# Fitting a helical minibinder to ependymin

A phenylalanine lay exposed on the strands of our target, ependymin from Clupeiformes, with a 70-residue, three-helix binder resting across it.

Target sequence: MRLTGLLCVALWSASAVVLAEHQPCRPPPQTHGNLWVTAAKGAPASVGEFNYDSQARKLHFKDDALHVNKTDHLEMLIFFEEGIFYDIDSHNQSCHKKTLQSTYHCLEVPPNATHVTEGYLGSEFIGDQGVRMRKWRKRVPELDGVVTVATTSCGCVTLFATLFTDSNDVLVFNFLDVEMKVKNPLEVFVPPSYCDGVALEEEGDTFFGLFH

Starting binder: SRMEDILERFVQTFFPEEREIAASLAKKLLEKFQGDEERYKNSEGKDKENDILFDVMSEVINYIYFLRKQ

Predicted structure:
């Protein structure tokens, strides 16, 4: 028996059950994990922890300054429903409240995304340690590009995502060690006290722009 | 080629310390996926290239992350 043959048969059989898999799946209600974000050109990598509540549509991300040699620390609290985010600097205890200029992000499959394929996501050299995934694609004119997301086949957990711009820049999101719970649920989505009373700035950004 | 240029930048940006291994793996995976007509049969042109690049980058990242944990 050949390992390649078994993998091909398993993939072929899974692909035959396609119709239900063409609908975007529902994300888990709460996730926590690590997120690595890198642009292939321009922006430095961001590595940090995220907490996402898909029902309340809230995201908290805080970079791990120990893994990046930079003076700017990225911490943000995004309220997708309200269309705002807080740009937080806990070292200086400063906070800016800004407009979120688009609801598109990659924590879950974008609305009306096209199913691209189903398969196995893993390293060839690690062998059988991968995970079955579904890949989804959405052209987003507001971003001048295409968002692509891979999720687990069961549970709809985002594993990997990209934004390919029409100018061939790429932004890569790698989701690691994801758990189906949030860290510190009573506090994680509460802005720090020094954010109290800050005025909403008219200037803002898209979710993807925060990592450029 | 476009795909090779993008992968070269990706390796340099993500994996400066593992550049040789990551570049070698990316090249291998690109050839493997370019030959997998069934996997990409519903994609054409730049979309197909992006889908291939997506898969190459994902596997390279997972492999290097595995190496770093050893």

Every structure and binding effect here was computed, and none was measured. Each mutant was made from the parent sequence, meaning the best design up to that point, and compared with it.

## The strands around the target's Phe160

The first mutant had aspartate in place of Asn42, which grazed the target's Val116 and Arg137 from a loop, and asparagine in place of Ser58, which met its Phe160 from helix 3. The thing to know about this pair is that it weakened the predicted interaction. Asp42 made no lasting contact, and Asn58 still reached only Phe160, perhaps a poor partner for an amide.

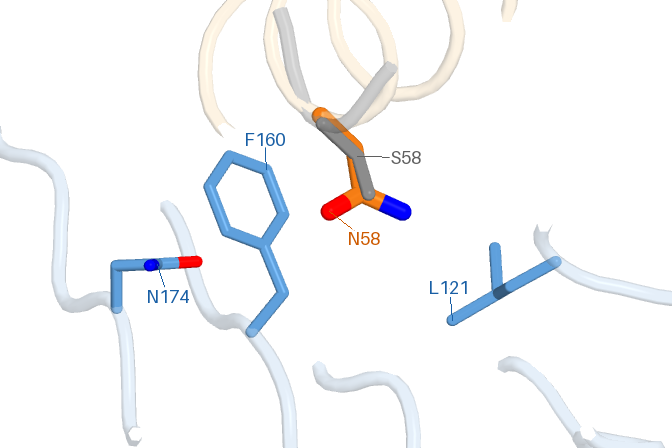
Asparagine (orange) in place of Ser58 (gray), with the target's Leu121, Phe160 and Asn174 in blue. Each close-up shows one of several predicted models, with close polar atoms joined by dashes; the text goes by what most predictions agree on, which may be fewer bonds.

Next came tryptophan in place of that same Ser58, with asparagine in place of Gly35, which had no stable target contact. Introduced into this binder, they improved predicted binding and were carried forward. Asn35 stayed unengaged, but Trp58 spread over the target's Leu121, Met133, Ala150, Leu159 and Phe160. Covering that hydrophobic patch probably supplied the gain.

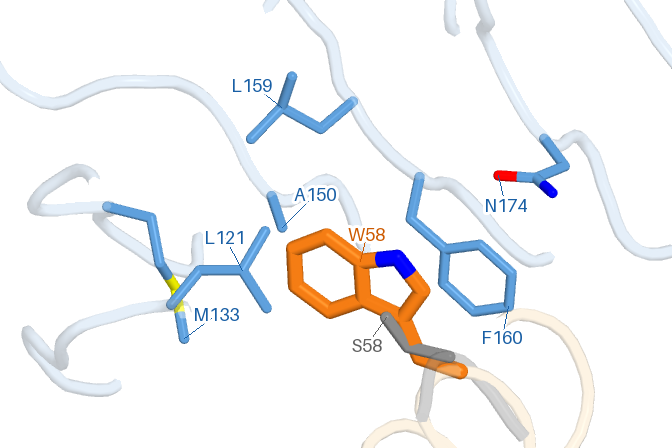
Tryptophan in place of Ser58, with the target's Leu121, Met133, Ala150, Leu159 and Phe160.

A turn away, the binder's Phe54 nestled among the target's Lys135, Thr148, Ala150 and Phe160 through Thr162. Alanine in place of Phe54 came with glutamate in place of Lys46, which skimmed the target's Asp166 and Asn168. Here the prediction was that binding went far down. Both new residues made only glancing contact, and removing the ring likely left a cavity.

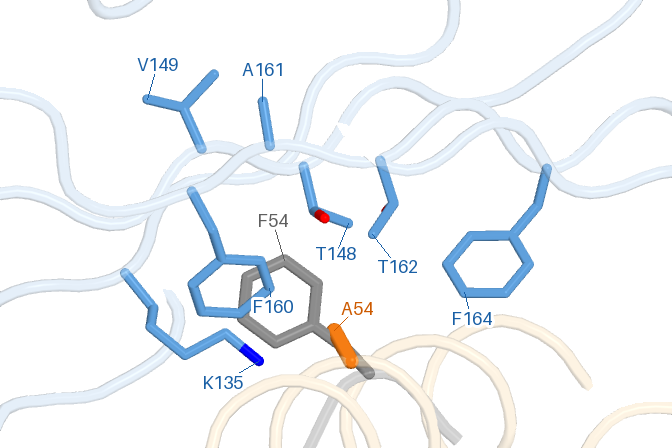
Alanine in place of Phe54, with the target's Lys135, Thr148, Phe160 and Thr162.

## The target's Lys135, Arg137 and neighboring pockets

The binder's Asp47 and Asp55 formed salt bridges with the target's Arg137 and Lys135, respectively. One mutant put leucine in place of Asp47 and threonine in place of Asp55. It also put asparagine in place of Arg2, hydrogen-bonded to the target's Asn168, and lysine in place of Arg39, which brushed its Thr117 and Met133. Relative to the parent sequence, modelled binding was much weaker. Asn2 bonded to the Asn168 backbone, but the binder shifted and both bridges vanished, plausibly a large part of the cost.

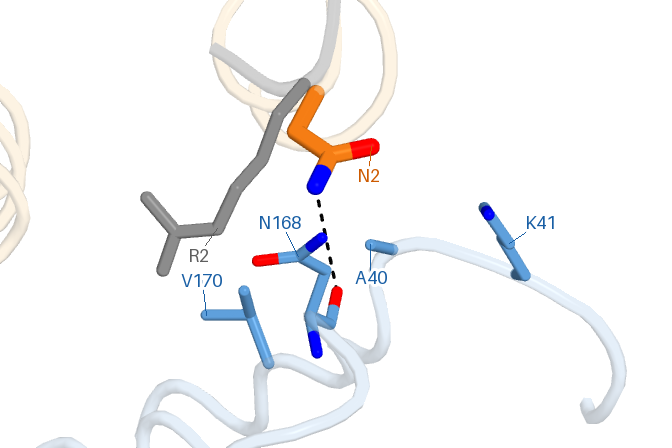
Asparagine in place of Arg2 near the target's Asn168 and Val170, with the old binder laid onto the new pose.

What about keeping those charges, with glutamate in place of both Asp47 and Asp55? Predicted affinity fell. Both bridges survived, but the backbone of the binder's Asp51 lost its hydrogen bond to the target's Lys135. Length seemed to matter along with charge.

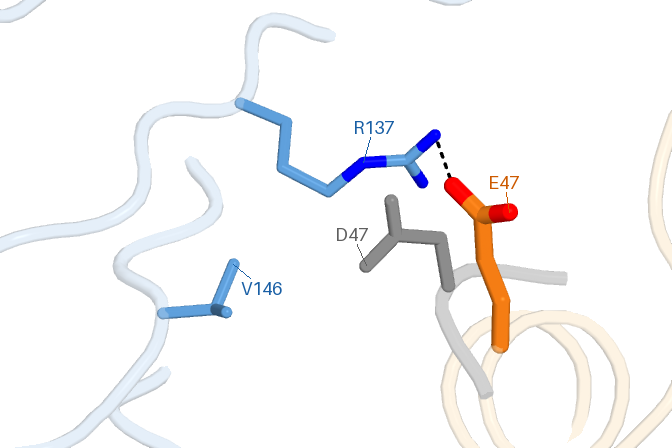
Glutamate in place of Asp47, with the target's Arg137 and Val146.

Back on the hydrophobic patch, asparagine in place of Trp58 accompanied leucine in place of the loosely engaged Lys46. What mattered about these edits was that they greatly weakened the computed interaction. Leu46 had no regular partner, and Asn58 touched only the target's Leu121 and Phe160, presumably leaving much of the patch bare.

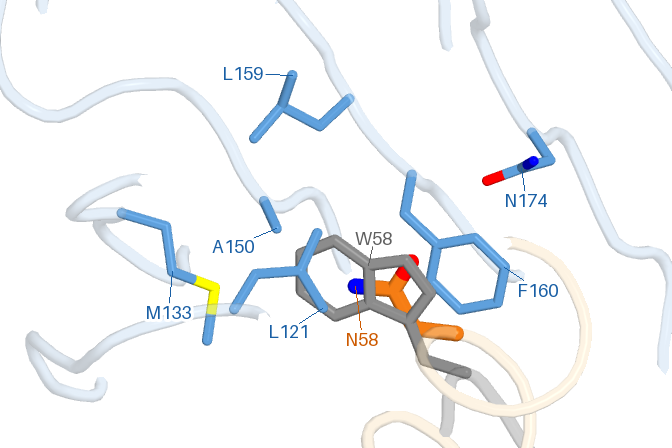
Asparagine in place of Trp58, with the target's Leu121, Met133 and Phe160.

Another mutant had tyrosine in place of the pocket-filling Phe54 and glutamate in place of the salt-bridging Asp47. In this binder, they were a major setback for predicted binding. Glu47 kept its bridge and Tyr54 bonded to the backbone of the target's Ala150 and Phe160, but the binder's Asp51 again lost its backbone bond. The new bonds may not have repaid the cost of burying a hydroxyl.

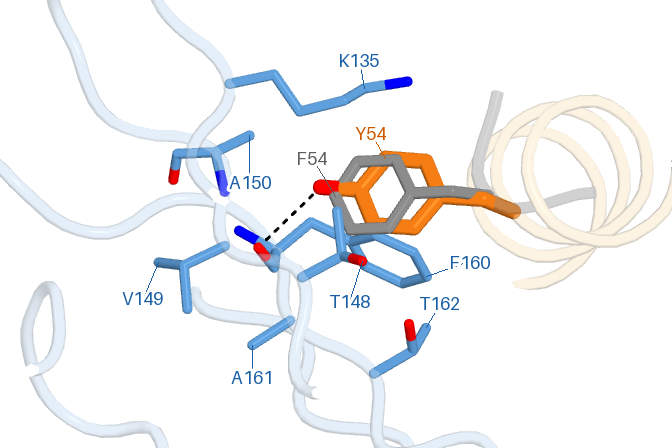
Tyrosine in place of Phe54, with the target's Lys135, Ala150 and Phe160.

## From the target's Asn168 across to Leu121

On helix 1 came tyrosine in place of Arg2, the partner of the target's Asn168, and glutamine in place of Met3, which had no consistent partner. The call was that predicted binding went up, and both joined the parent sequence. Tyr2 leaned on Asn168 without a hydrogen bond, while helix 2 gained contacts with the target's Glu124 and Phe125. The local contacts did not explain the improvement.

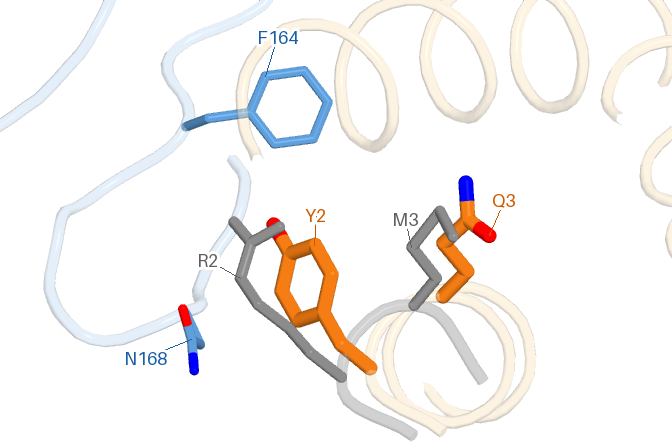
Tyrosine in place of Arg2 and glutamine in place of Met3, with the target's Phe164 and Asn168.

Four edits then arrived together. Arginine in place of Phe54 changed the pocket residue, and alanine in place of Asp55 removed a bridging acid. Glutamine stood in place of Glu59, which lay against the target's Leu121 and Gly122 near its Glu124, and methionine in place of the unengaged Phe66. Against the parent sequence, expected binding was far weaker. No reliable pose emerged, so contacts could not be read, though a charge in a largely nonpolar pocket was a reasonable suspect.

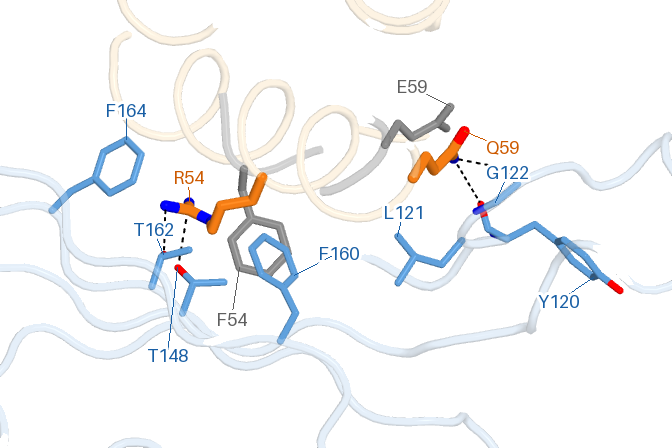
Arginine in place of Phe54 and glutamine in place of Glu59, with the target's Leu121, Gly122 and Phe160.

Tyrosine in place of that same Glu59 was paired with glutamine in place of Leu53, which rested on the target's Phe164. Computed affinity dropped sharply. Tyr59 kept contact with the target's Leu121 and bonded to its Tyr120 backbone, but Gln53 let go, and helix 1 lost several polar contacts. Position 53 probably needed a nonpolar side chain.

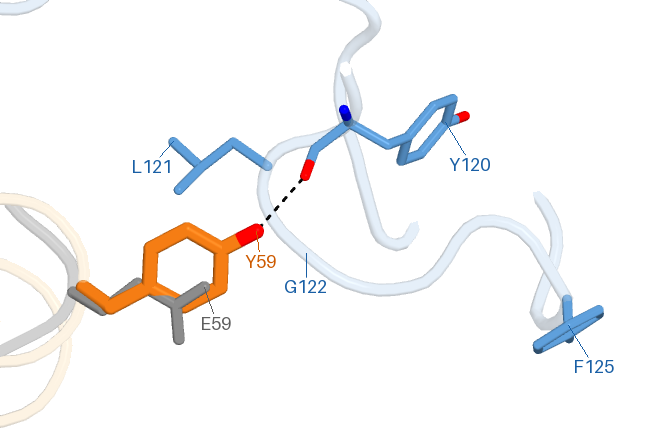
Tyrosine in place of Glu59, with the target's Tyr120, Leu121 and Gly122.

## Along helix 3

The next mutant had glutamate in place of Asn50, another neighbor of the target's Phe164, and arginine in place of Tyr65, which lay on its Leu176. The point about these edits is that they weakened the modelled interaction. Both contacts persisted, although hydrogen bonds disappeared elsewhere. Charges may have suited those hydrophobic partners poorly.

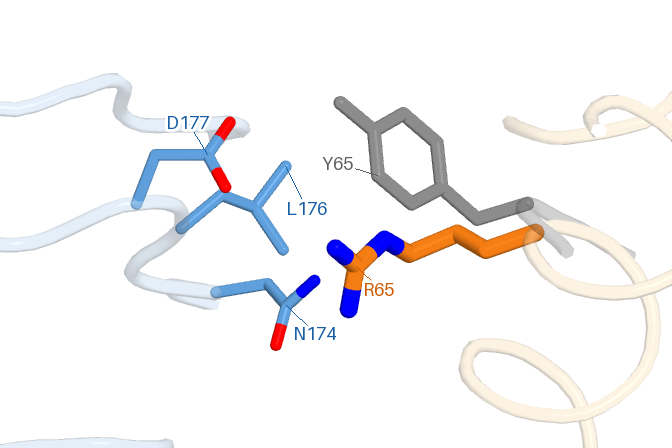
Arginine in place of Tyr65, with the target's Asn174, Leu176 and Asp177.

Then isoleucine in place of Asn50 came with glycine in place of Asn62, which only brushed the target's Ile126. Brought into this binder, they set predicted binding far back. Ile50 reached the target's Val146 as well as Phe164, but the binder's loop lost hydrogen bonds to the target's Tyr120 and Arg137. Glycine may have loosened the helix, though neither edit was tested alone.

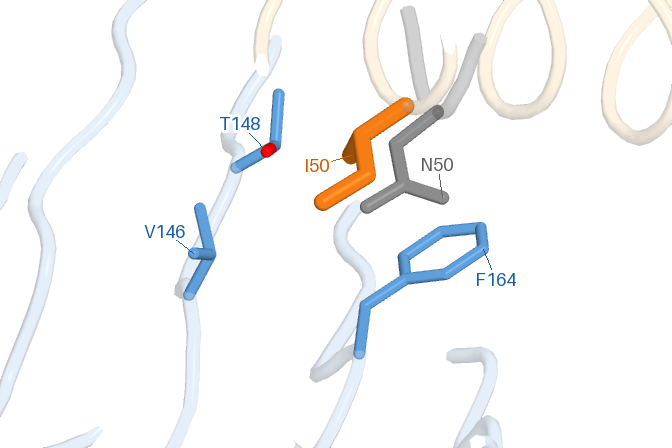
Isoleucine in place of Asn50, with the target's Val146, Thr148 and Phe164.

And isoleucine in place of Phe54 in the pocket, with histidine in place of Tyr2 beside the target's Asn168? The prediction had binding steeply down. There was no trustworthy pose to inspect, but a branched side chain might have been a poor substitute for a flat ring.

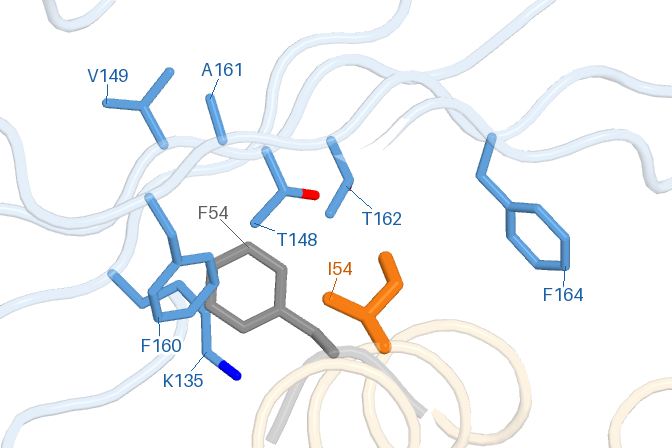
Isoleucine in place of Phe54, with the target's Thr148, Phe160 and Thr162.

## Around the target's Trp36 and Thr38

Another mutant put methionine in place of Ile61, which touched the target's Trp36 and Phe160, and glutamine in place of Phe14, which touched its Thr38 and Val172. It added valine in place of Leu53, against the target's Phe164, and tyrosine in place of the idle Phe66. Relative to the parent sequence, predicted binding improved, and all four were kept. Met61 added the target's Val172 and Asn174, Tyr66 hydrogen-bonded to its Asp177, Val53 retained Phe164, and Gln14 retained only Thr38. Wider packing and the new bond may both have helped, but no edit could claim the credit alone.

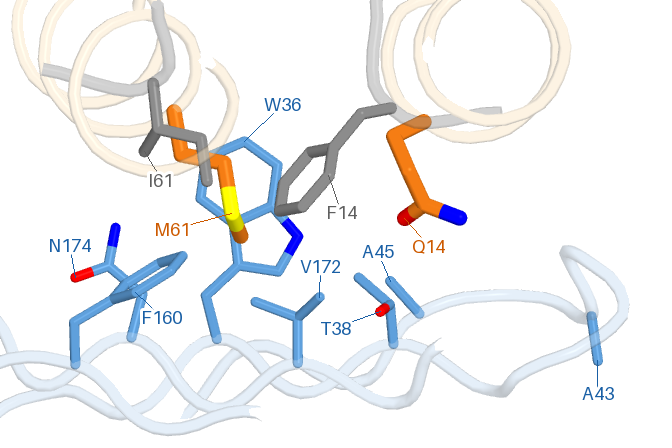
Methionine in place of Ile61 and glutamine in place of Phe14, with the target's Trp36, Thr38, Val172 and Asn174.

Glutamine in place of that broadly packed Met61 came with tyrosine in place of Glu59, then touching the target's Leu121. Predicted affinity stayed about flat, and the parent sequence stood. Gln61 traded the target's Phe160 and Val172 for hydrogen bonds to its Thr38 and Asn174, while Tyr59 bonded to its Gly122 backbone. Gains and losses may have cancelled.

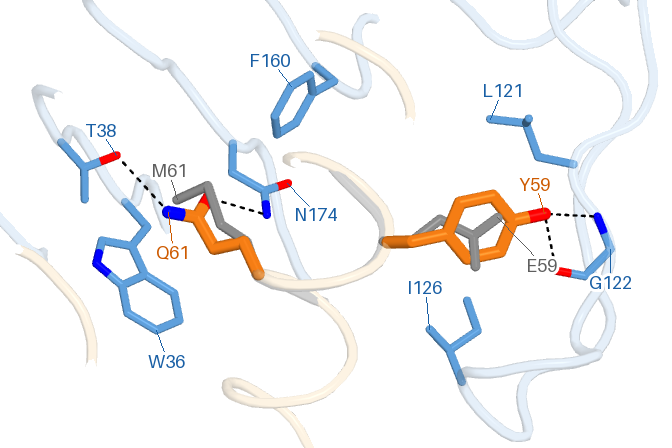
Glutamine in place of Met61 and tyrosine in place of Glu59, with the target's Thr38, Gly122 and Asn174.

## The whole interface

The best design carried Tyr2, Gln3, Gln14, Asn35, Val53, Trp58, Met61 and Tyr66. Its interface was confidently modelled, and its predicted binding was far better than the starting binder's.

Final binder: SYQEDILERFVQTQFPEEREIAASLAKKLLEKFQNDEERYKNSEGKDKENDIVFDVMWEVMNYIYYLRKQ

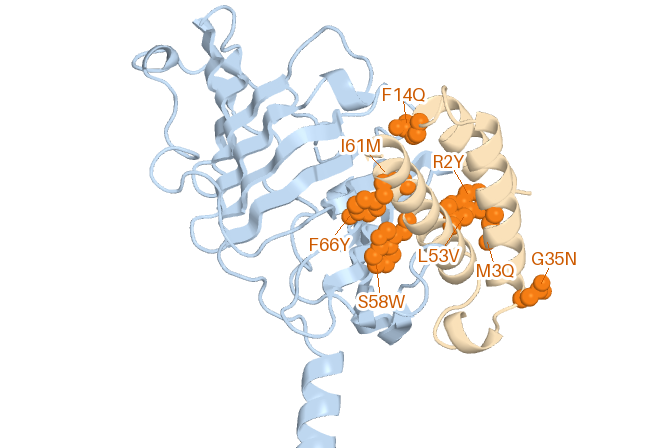
The final complex, with the target pale blue, the binder pale orange and side chains that differ from the start as orange spheres.

So what did this target want? The predictions favored an interface carried by the binder's helix 3, with phenylalanine in the pocket at 54 and tryptophan over the hydrophobic patch at 58. They favored aspartates at 47, 51 and 55, facing the target's Arg137 and Lys135, and a nonpolar residue at 53. Methionine at 61 and tyrosines at 2 and 66 belonged to favorable combinations, although 61 also accepted glutamine in one pairing.

Because edits always came in groups, the warnings remained inferences. The predictions argued against replacing the binder's Phe54, shrinking Trp58, removing or lengthening the acids at 47 and 55, adding charges at 50 and 65, and putting glycine into helix 3.